Client: The target is GFA, a glutathione-dependent formaldehyde-activating protein from Burkholderiales.

Target sequence: MRVPSTPPPYTGACLCGKVQYELTGWPITYYACHCTDCQRRSGAAMRLAMWVERSALTVKQGSPELRTFSFGEGRHRRAKICVDCDTRLWAEPEDKPELAILLPGTLHNHREFEPVAHLWTRSALPWVTIPAGAKQYDTGPADRMELVVLWRQATPTGWSAQNAT

Starting minibinder: DDENSDDPALIAAVEAKLGEFGFSIDDLRILFAFFEGTEADDNDEASMVKYYRFMRRLLRIVERLAQ

Co-folded model of the target and the binder:
Amino acid sequence: MRVPSTPPPYTGACLCGKVQYELTGWPITYYACHCTDCQRRSGAAMRLAMWVERSALTVKQGSPELRTFSFGEGRHRRAKICVDCDTRLWAEPEDKPELAILLPGTLHNHREFEPVAHLWTRSALPWVTIPAGAKQYDTGPADRMELVVLWRQATPTGWSAQNAT
Amino acid sequence: DDENSDDPALIAAVEAKLGEFGFSIDDLRILFAFFEGTEADDNDEASMVKYYRFMRRLLRIVERLAQ
């Protein structure tokens, strides 16, 4: 599994560069979801979910907007967005105020990361190849904490969910 | 039924076992807050019972995946 050569901090930005941020903690987990809802919401083959401590994200430049998206039936998500270029940076779940779900493509070193697991592979697009070294789930694990354990086992020694530990 | 404990010695033993797998005490408390929606408070017996139960659950996953 691919991981960065250096520990945090990492930097990221929106497409236009007006919003810039720093991630000071190692991700809690990183996985891909291939379910059809994730395909529709992302407009892409899969959704990439990188869980980070919300306190590990610091806006260094610009002012992203916290925008609410409704899915009906009282379901909604909140996300930090650059209003100038429409880049979504991270989601902020209401029921987990300590968590942010980072869109990894906004990290400057995003190419140095690889998801540890792939969920809903039964609806993955037929032309998508999933790496053999990644854990594959037909739908998902019975206990989502498994994704955290898989990620920690793949993490370089001495890196943690805390800043620079 | 052994998972319903706030005994500091049992808590410390499970924390030490999880430490062998790379989970610091700070990691465990952060993960507990994420998954259980509450903080581990040494002065709140009920929170420490939940914290111990959470750690036992995590340890079972860790041991299974290490095989």

How does this design sit?

Consultant: Its third helix lies along the target's Met145, Val149 and Leu150, with salt bridges to Asp143 and Glu146. Its second helix reaches the target's strands around Trp51 and Glu53, and binder Asp27 pairs with target Arg152. Every structure and binding verdict here comes from computation, not experiment.

Client: What about I30L? In the binder's second helix, Ile30 rests against target Glu53 and Gln162.

Consultant: The predicted effect is positive, and this mutant becomes the incumbent, the design that further mutations build on and are compared with. Leucine keeps both partners, so its different branching may simply fit better.

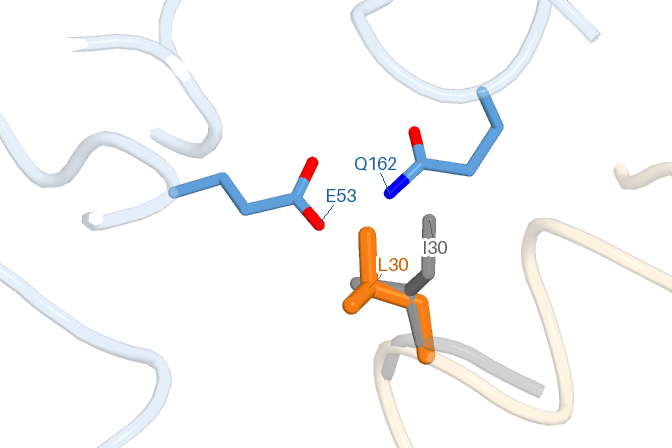
I30L beside target Glu53 and Gln162, with the old side chain gray, the new orange and target residues blue. The close-ups each come from a single predicted structure, whose polar contacts are dashed; only those that persist from model to model count as bonds in the text.

Client: And S24F with V62K? The binder's loop residue Ser24 grazes target Gln162, and its third-helix Val62 meets target Val149.

Consultant: The predicted effect is strongly negative, so both are dropped. Phe24 meets target Asn163, while Lys62 contacts target Val149 and Gln153. A charge beside hydrophobic Val149 may be costly, but neither mutation is isolated.

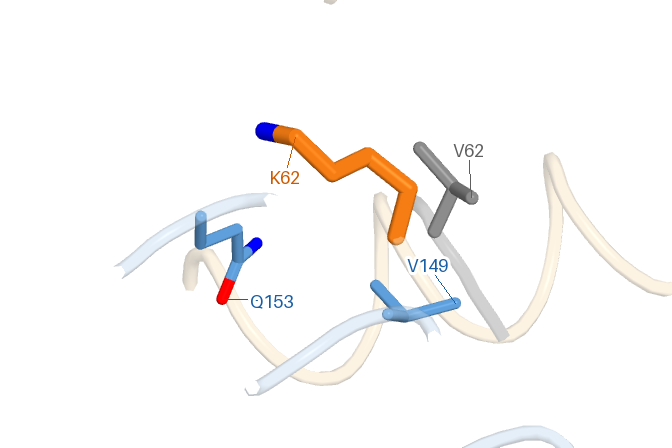
V62K with target Val149 and Gln153.

Client: R57W with R64Y? These third-helix arginines pair with target Asp143 and Glu146 respectively, and Arg57 also touches target Met145.

Consultant: Strongly negative in the prediction; the incumbent stays. The mutant cannot be placed reliably, so its contacts are unknown. Removing both partners of those acidic residues is a plausible cause.

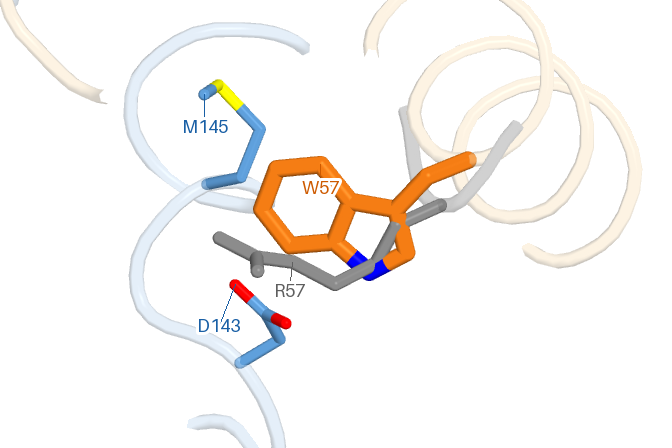
R57W with target Asp143 and Met145.

Client: How does F34I fare? Phe34, in the second helix, lies against target Ile28, Glu98 and Leu99.

Consultant: It has a positive predicted effect and joins I30L in the incumbent. Ile34 contacts target Trp51, Lys96 and Leu99. Binder Leu30 and Ala33 now reach target Glu98, and binder Leu65 gains a backbone hydrogen bond to target Gln153. A smaller hydrophobic side chain may let the helix settle closer.

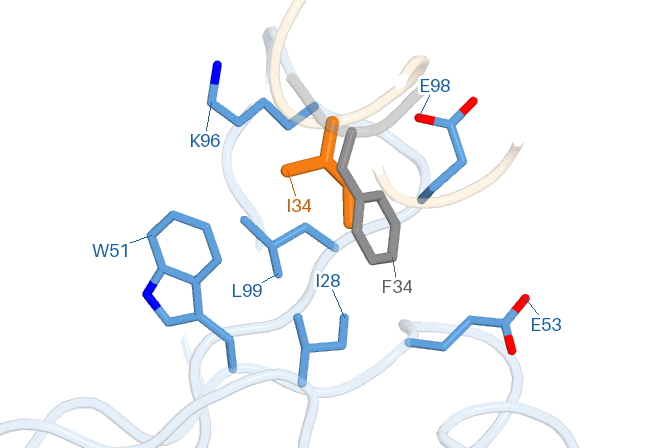
F34I with target Ile28, Trp51, Glu53, Lys96, Glu98 and Leu99.

Client: Its neighbour Phe35 touches target Trp51, Arg144, Met145 and Val148. What does F35N do?

Consultant: The predicted effect is neutral, so Phe35 stays. Asparagine only brushes target Lys96, and binder Arg57 and Leu58 lose target Met145. The contacts don't explain why this costs so little.

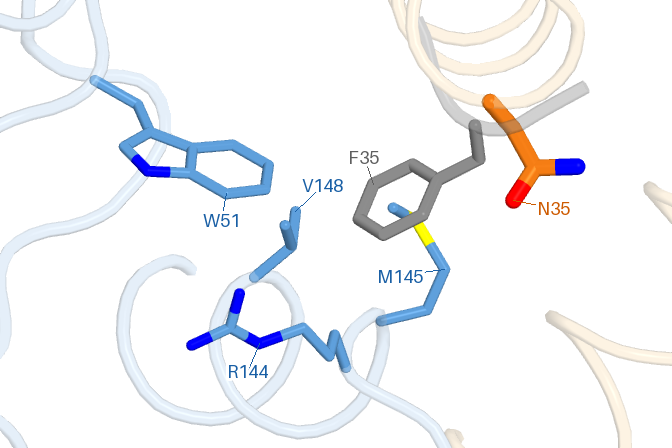
F35N with target Trp51, Arg144, Met145 and Val148.

Client: D26E? Asp26, in the second helix, makes a backbone hydrogen bond to target Gln162.

Consultant: Predicted to be neutral, and not kept. Glutamate retains that bond and also leans on Gln162, but the same charge with a longer reach apparently adds little.

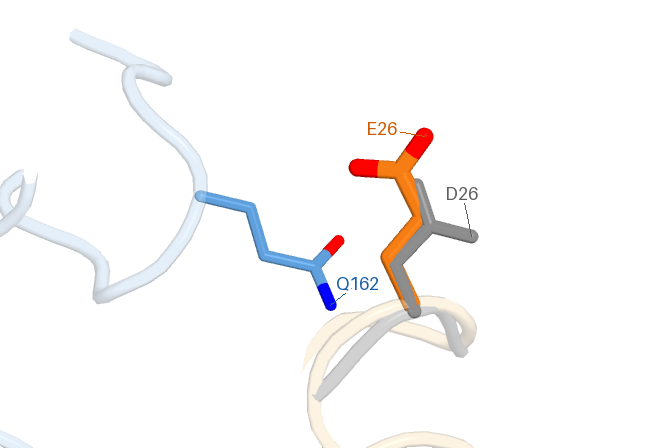
D26E with target Gln162.

Client: Near the end of the binder's third helix, Ala66 skims target Gln153. What of A66V?

Consultant: The prediction is essentially unchanged, as is the incumbent. Valine also just skims Gln153, probably too far out for added bulk to matter.

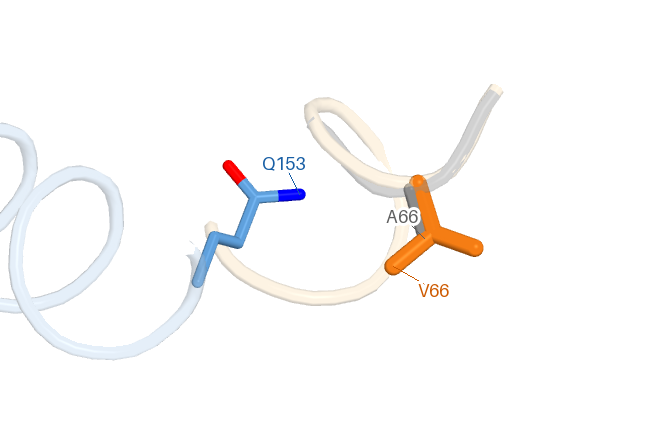
A66V with target Gln153.

Client: And L65I? Binder Leu65 covers target Glu146, Val149 and Leu150, besides its backbone bond to Gln153.

Consultant: The predicted effect is neutral, and leucine remains. Isoleucine covers the same residues without the hydrogen bond, suggesting that the bond contributes little.

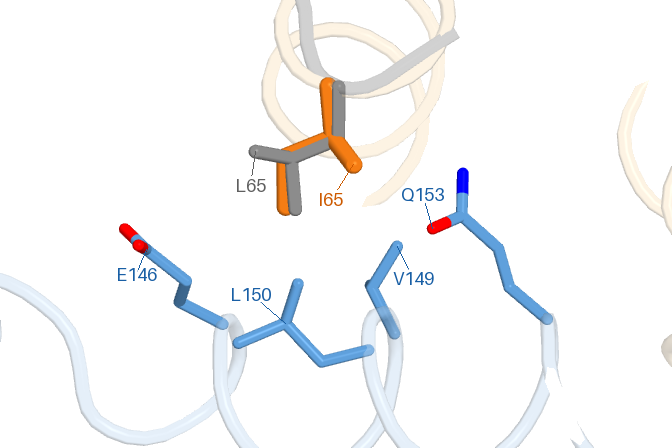
L65I with target Glu146, Val149, Leu150 and Gln153.

Client: F23W changes a binder loop residue that rests on target Arg152. What happens?

Consultant: Its predicted effect is negligible, so it isn't carried forward. The larger ring adds target Val148 and Val149, while binder Ile34 loses target Trp51. The gain and loss may cancel.

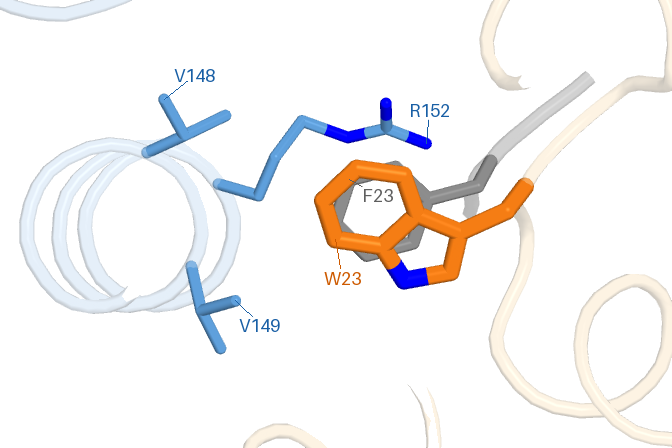
F23W with target Val148, Val149 and Arg152.

Client: L31R? Leu31, in the second helix, sits against target Val148.

Consultant: Here the predicted effect is negative, and Leu31 stays. Arginine keeps Val148 and reaches target Ile28, but comes close to target Arg152. Repulsion between the positive charges likely outweighs the extra contact.

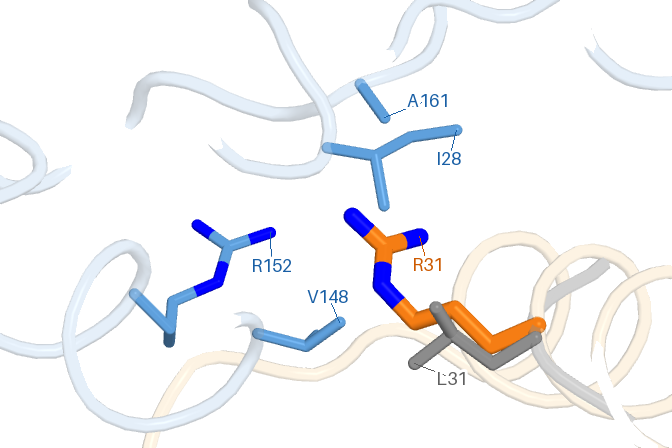
L31R with target Ile28, Val148, Arg152 and Ala161.

Client: Back at binder Ala66, with its faint contact to target Gln153, what does A66T do?

Consultant: It is neutral in the prediction and is set aside. Threonine's hydroxyl could form a hydrogen bond, yet the contact remains marginal, consistent with a peripheral position.

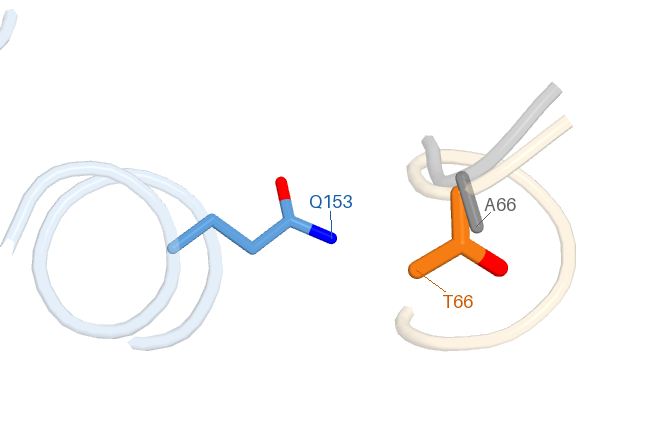
A66T with target Gln153.

Client: What about F23Y with F54E? Binder Phe23 contacts target Arg152, and third-helix Phe54 contacts target Met145.

Consultant: Together their predicted effect is neutral, leaving the incumbent in place. Tyr23 holds Arg152, Glu54 finds no lasting partner, and binder Arg57 slips off Met145. Either both mutations are mild or they offset each other.

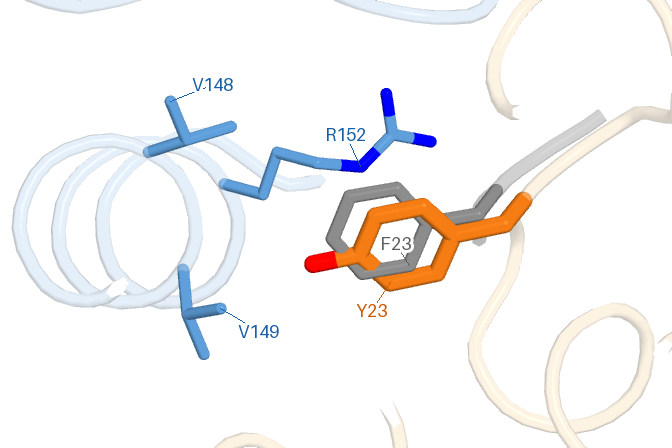
F23Y with target Val148, Val149 and Arg152.

Client: E39N with V62I? The binder's loop residue Glu39 lies near the like charge of target Glu98, and its Val62 touches target Val149.

Consultant: The pair has a neutral predicted effect, and neither is kept. Asn39 has no steady partner, Ile62 stays on Val149, and binder Leu30 gains target Ile28. Any relief of repulsion seems small or offset.

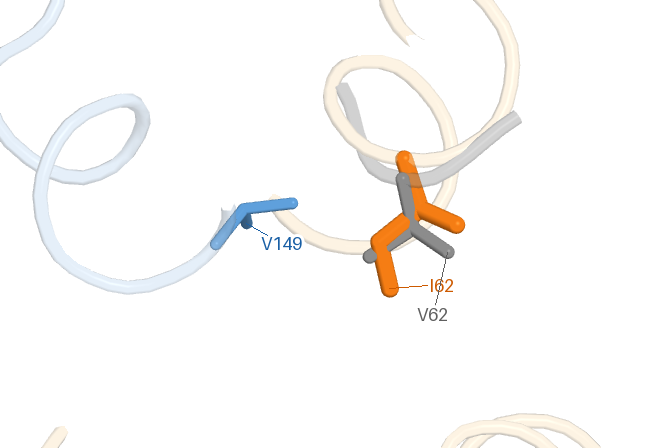
V62I with target Val149.

Client: In the third helix, Ile61 spans target Asp143, Met145, Glu146 and Val149. How does I61F compare?

Consultant: The predicted effect is negative, so isoleucine remains. Phe61 loses Val149, binder Leu65 loses target Glu146, and binder Ile34 loses target Trp51. The rigid ring probably fits poorly and shifts the surrounding interface.

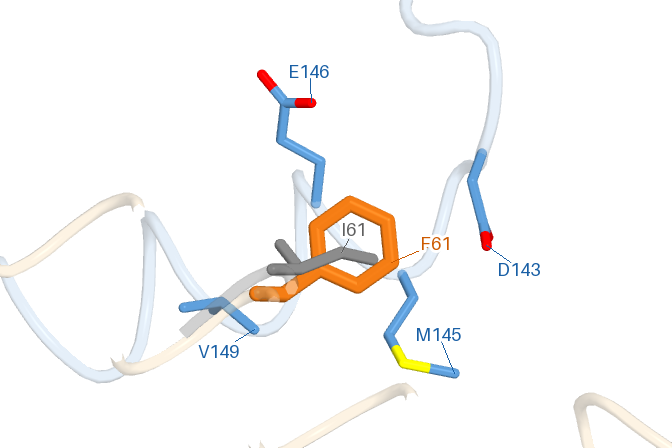
I61F with target Asp143, Met145, Glu146 and Val149.

Client: And F35Q, replacing the binder ring that meets target Trp51, Arg144, Met145 and Val148?

Consultant: A neutral predicted effect, with no change of incumbent. Glutamine only grazes target Lys96, Asp143 and Met145. Binder Leu31 picks up Met145 as binder Arg57 and Leu58 release it, and binder Ile34 leaves Trp51. As with asparagine, the ring seems less important than its contacts suggest.

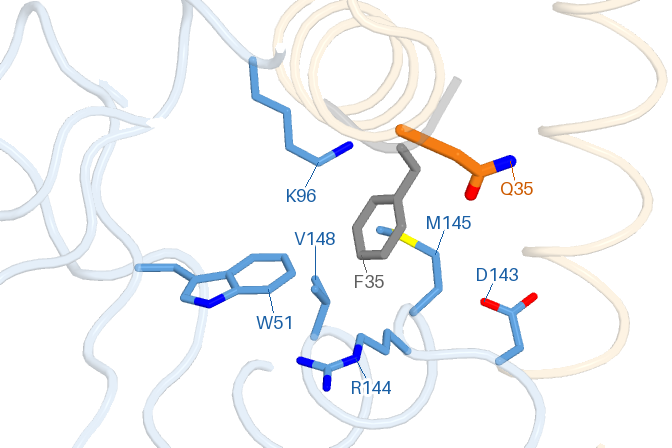
F35Q with target Trp51, Lys96, Asp143, Arg144, Met145 and Val148.

Client: F21W? Phe21, in the binder's first helix, hardly reaches target Arg152.

Consultant: The prediction shows no real change, and Phe21 stays. Tryptophan hardly reaches it either, so the extra surface probably goes unused. Binder Leu65 loses its bond to target Gln153 without evident cost.

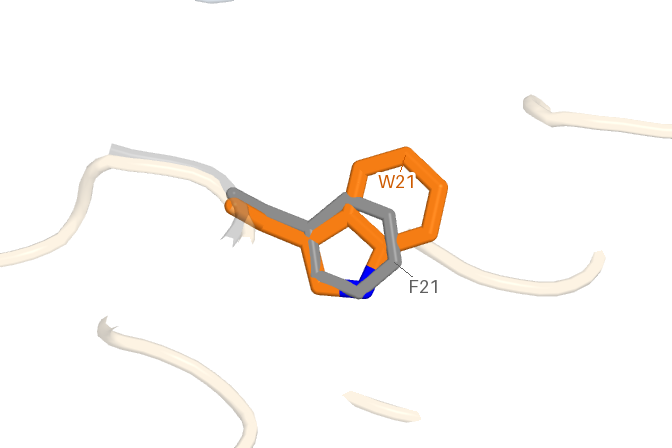
F21W, with no target residue near enough to draw.

Client: What about F23Y with D26R? Binder Phe23 rests on target Arg152, and binder Asp26 has its backbone bond to target Gln162.

Consultant: The predicted effect is positive, and both enter the incumbent. Tyr23 keeps Arg152. Arg26 forms a salt bridge with target Glu53, hydrogen bonds to the backbone of target Asn163 and touches target Ala164. That new charge pairing is a plausible reason, although neither mutation appears alone, so the credit belongs to the pair.

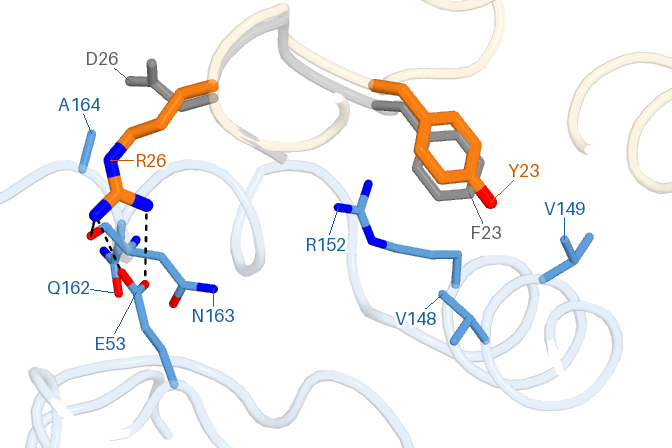
F23Y and D26R with target Glu53, Val148, Val149, Arg152, Gln162, Asn163 and Ala164.

Client: And L30N? Binder Leu30 now lies against target Glu53 and Glu98.

Consultant: Its predicted effect is negative, and leucine is retained. Asparagine scarcely reaches Glu53, binder Arg26 loses its salt bridge, and binder Ala33 loses Glu98. Binder Ile34 trades target Trp51 for Ile28, Glu53 and Glu98. Leucine's nonpolar bulk may hold this helix in register.

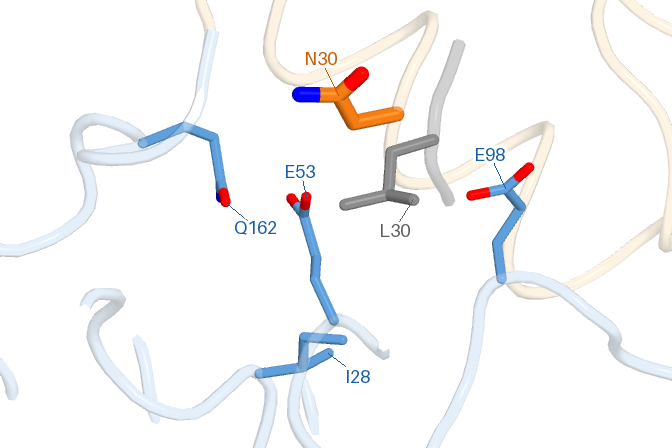
L30N with target Ile28, Glu53, Glu98 and Gln162.

Client: Which design ranks best overall?

Consultant: The one carrying F23Y, D26R, I30L and F34I. Relative to the start, their combined predicted effect is strongly positive, and the interface is modelled with confidence.

Its sequence: DDENSDDPALIAAVEAKLGEFGYSIRDLRLLFAIFEGTEADDNDEASMVKYYRFMRRLLRIVERLAQ

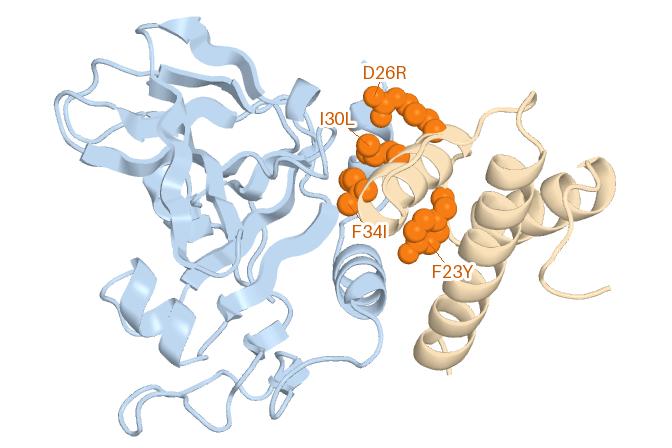
The final complex, with the target pale blue, the binder pale orange and side chains that differ from the start as orange spheres.

Client: So what does this target want from a binder?

Consultant: Against the target's strands, the predictions favor aliphatic side chains: leucine at binder position 30 and isoleucine at 34. They also favor binder Tyr23 and Arg26 together, with the ring on target Arg152 and the charge reaching target Glu53.

Along the target's helix from Met145 to Leu150, they favor a nonpolar binder face of Leu31, Ile61, Val62 and Leu65. Complementary charges border it, with binder Arg57, Arg64 and Asp27 meeting target Asp143, Glu146 and Arg152 respectively, though none of those bridges is assessed alone. Binder positions 21, 35 and 66 tolerate the substitutions tried.

The predictions disfavor arginine at binder position 31, near the target's own positive charge, as well as a small polar residue at 30 and a phenyl ring at 61. The largest penalties come from replacing binder Arg57 and Arg64 together with aromatics, and from combining S24F with V62K.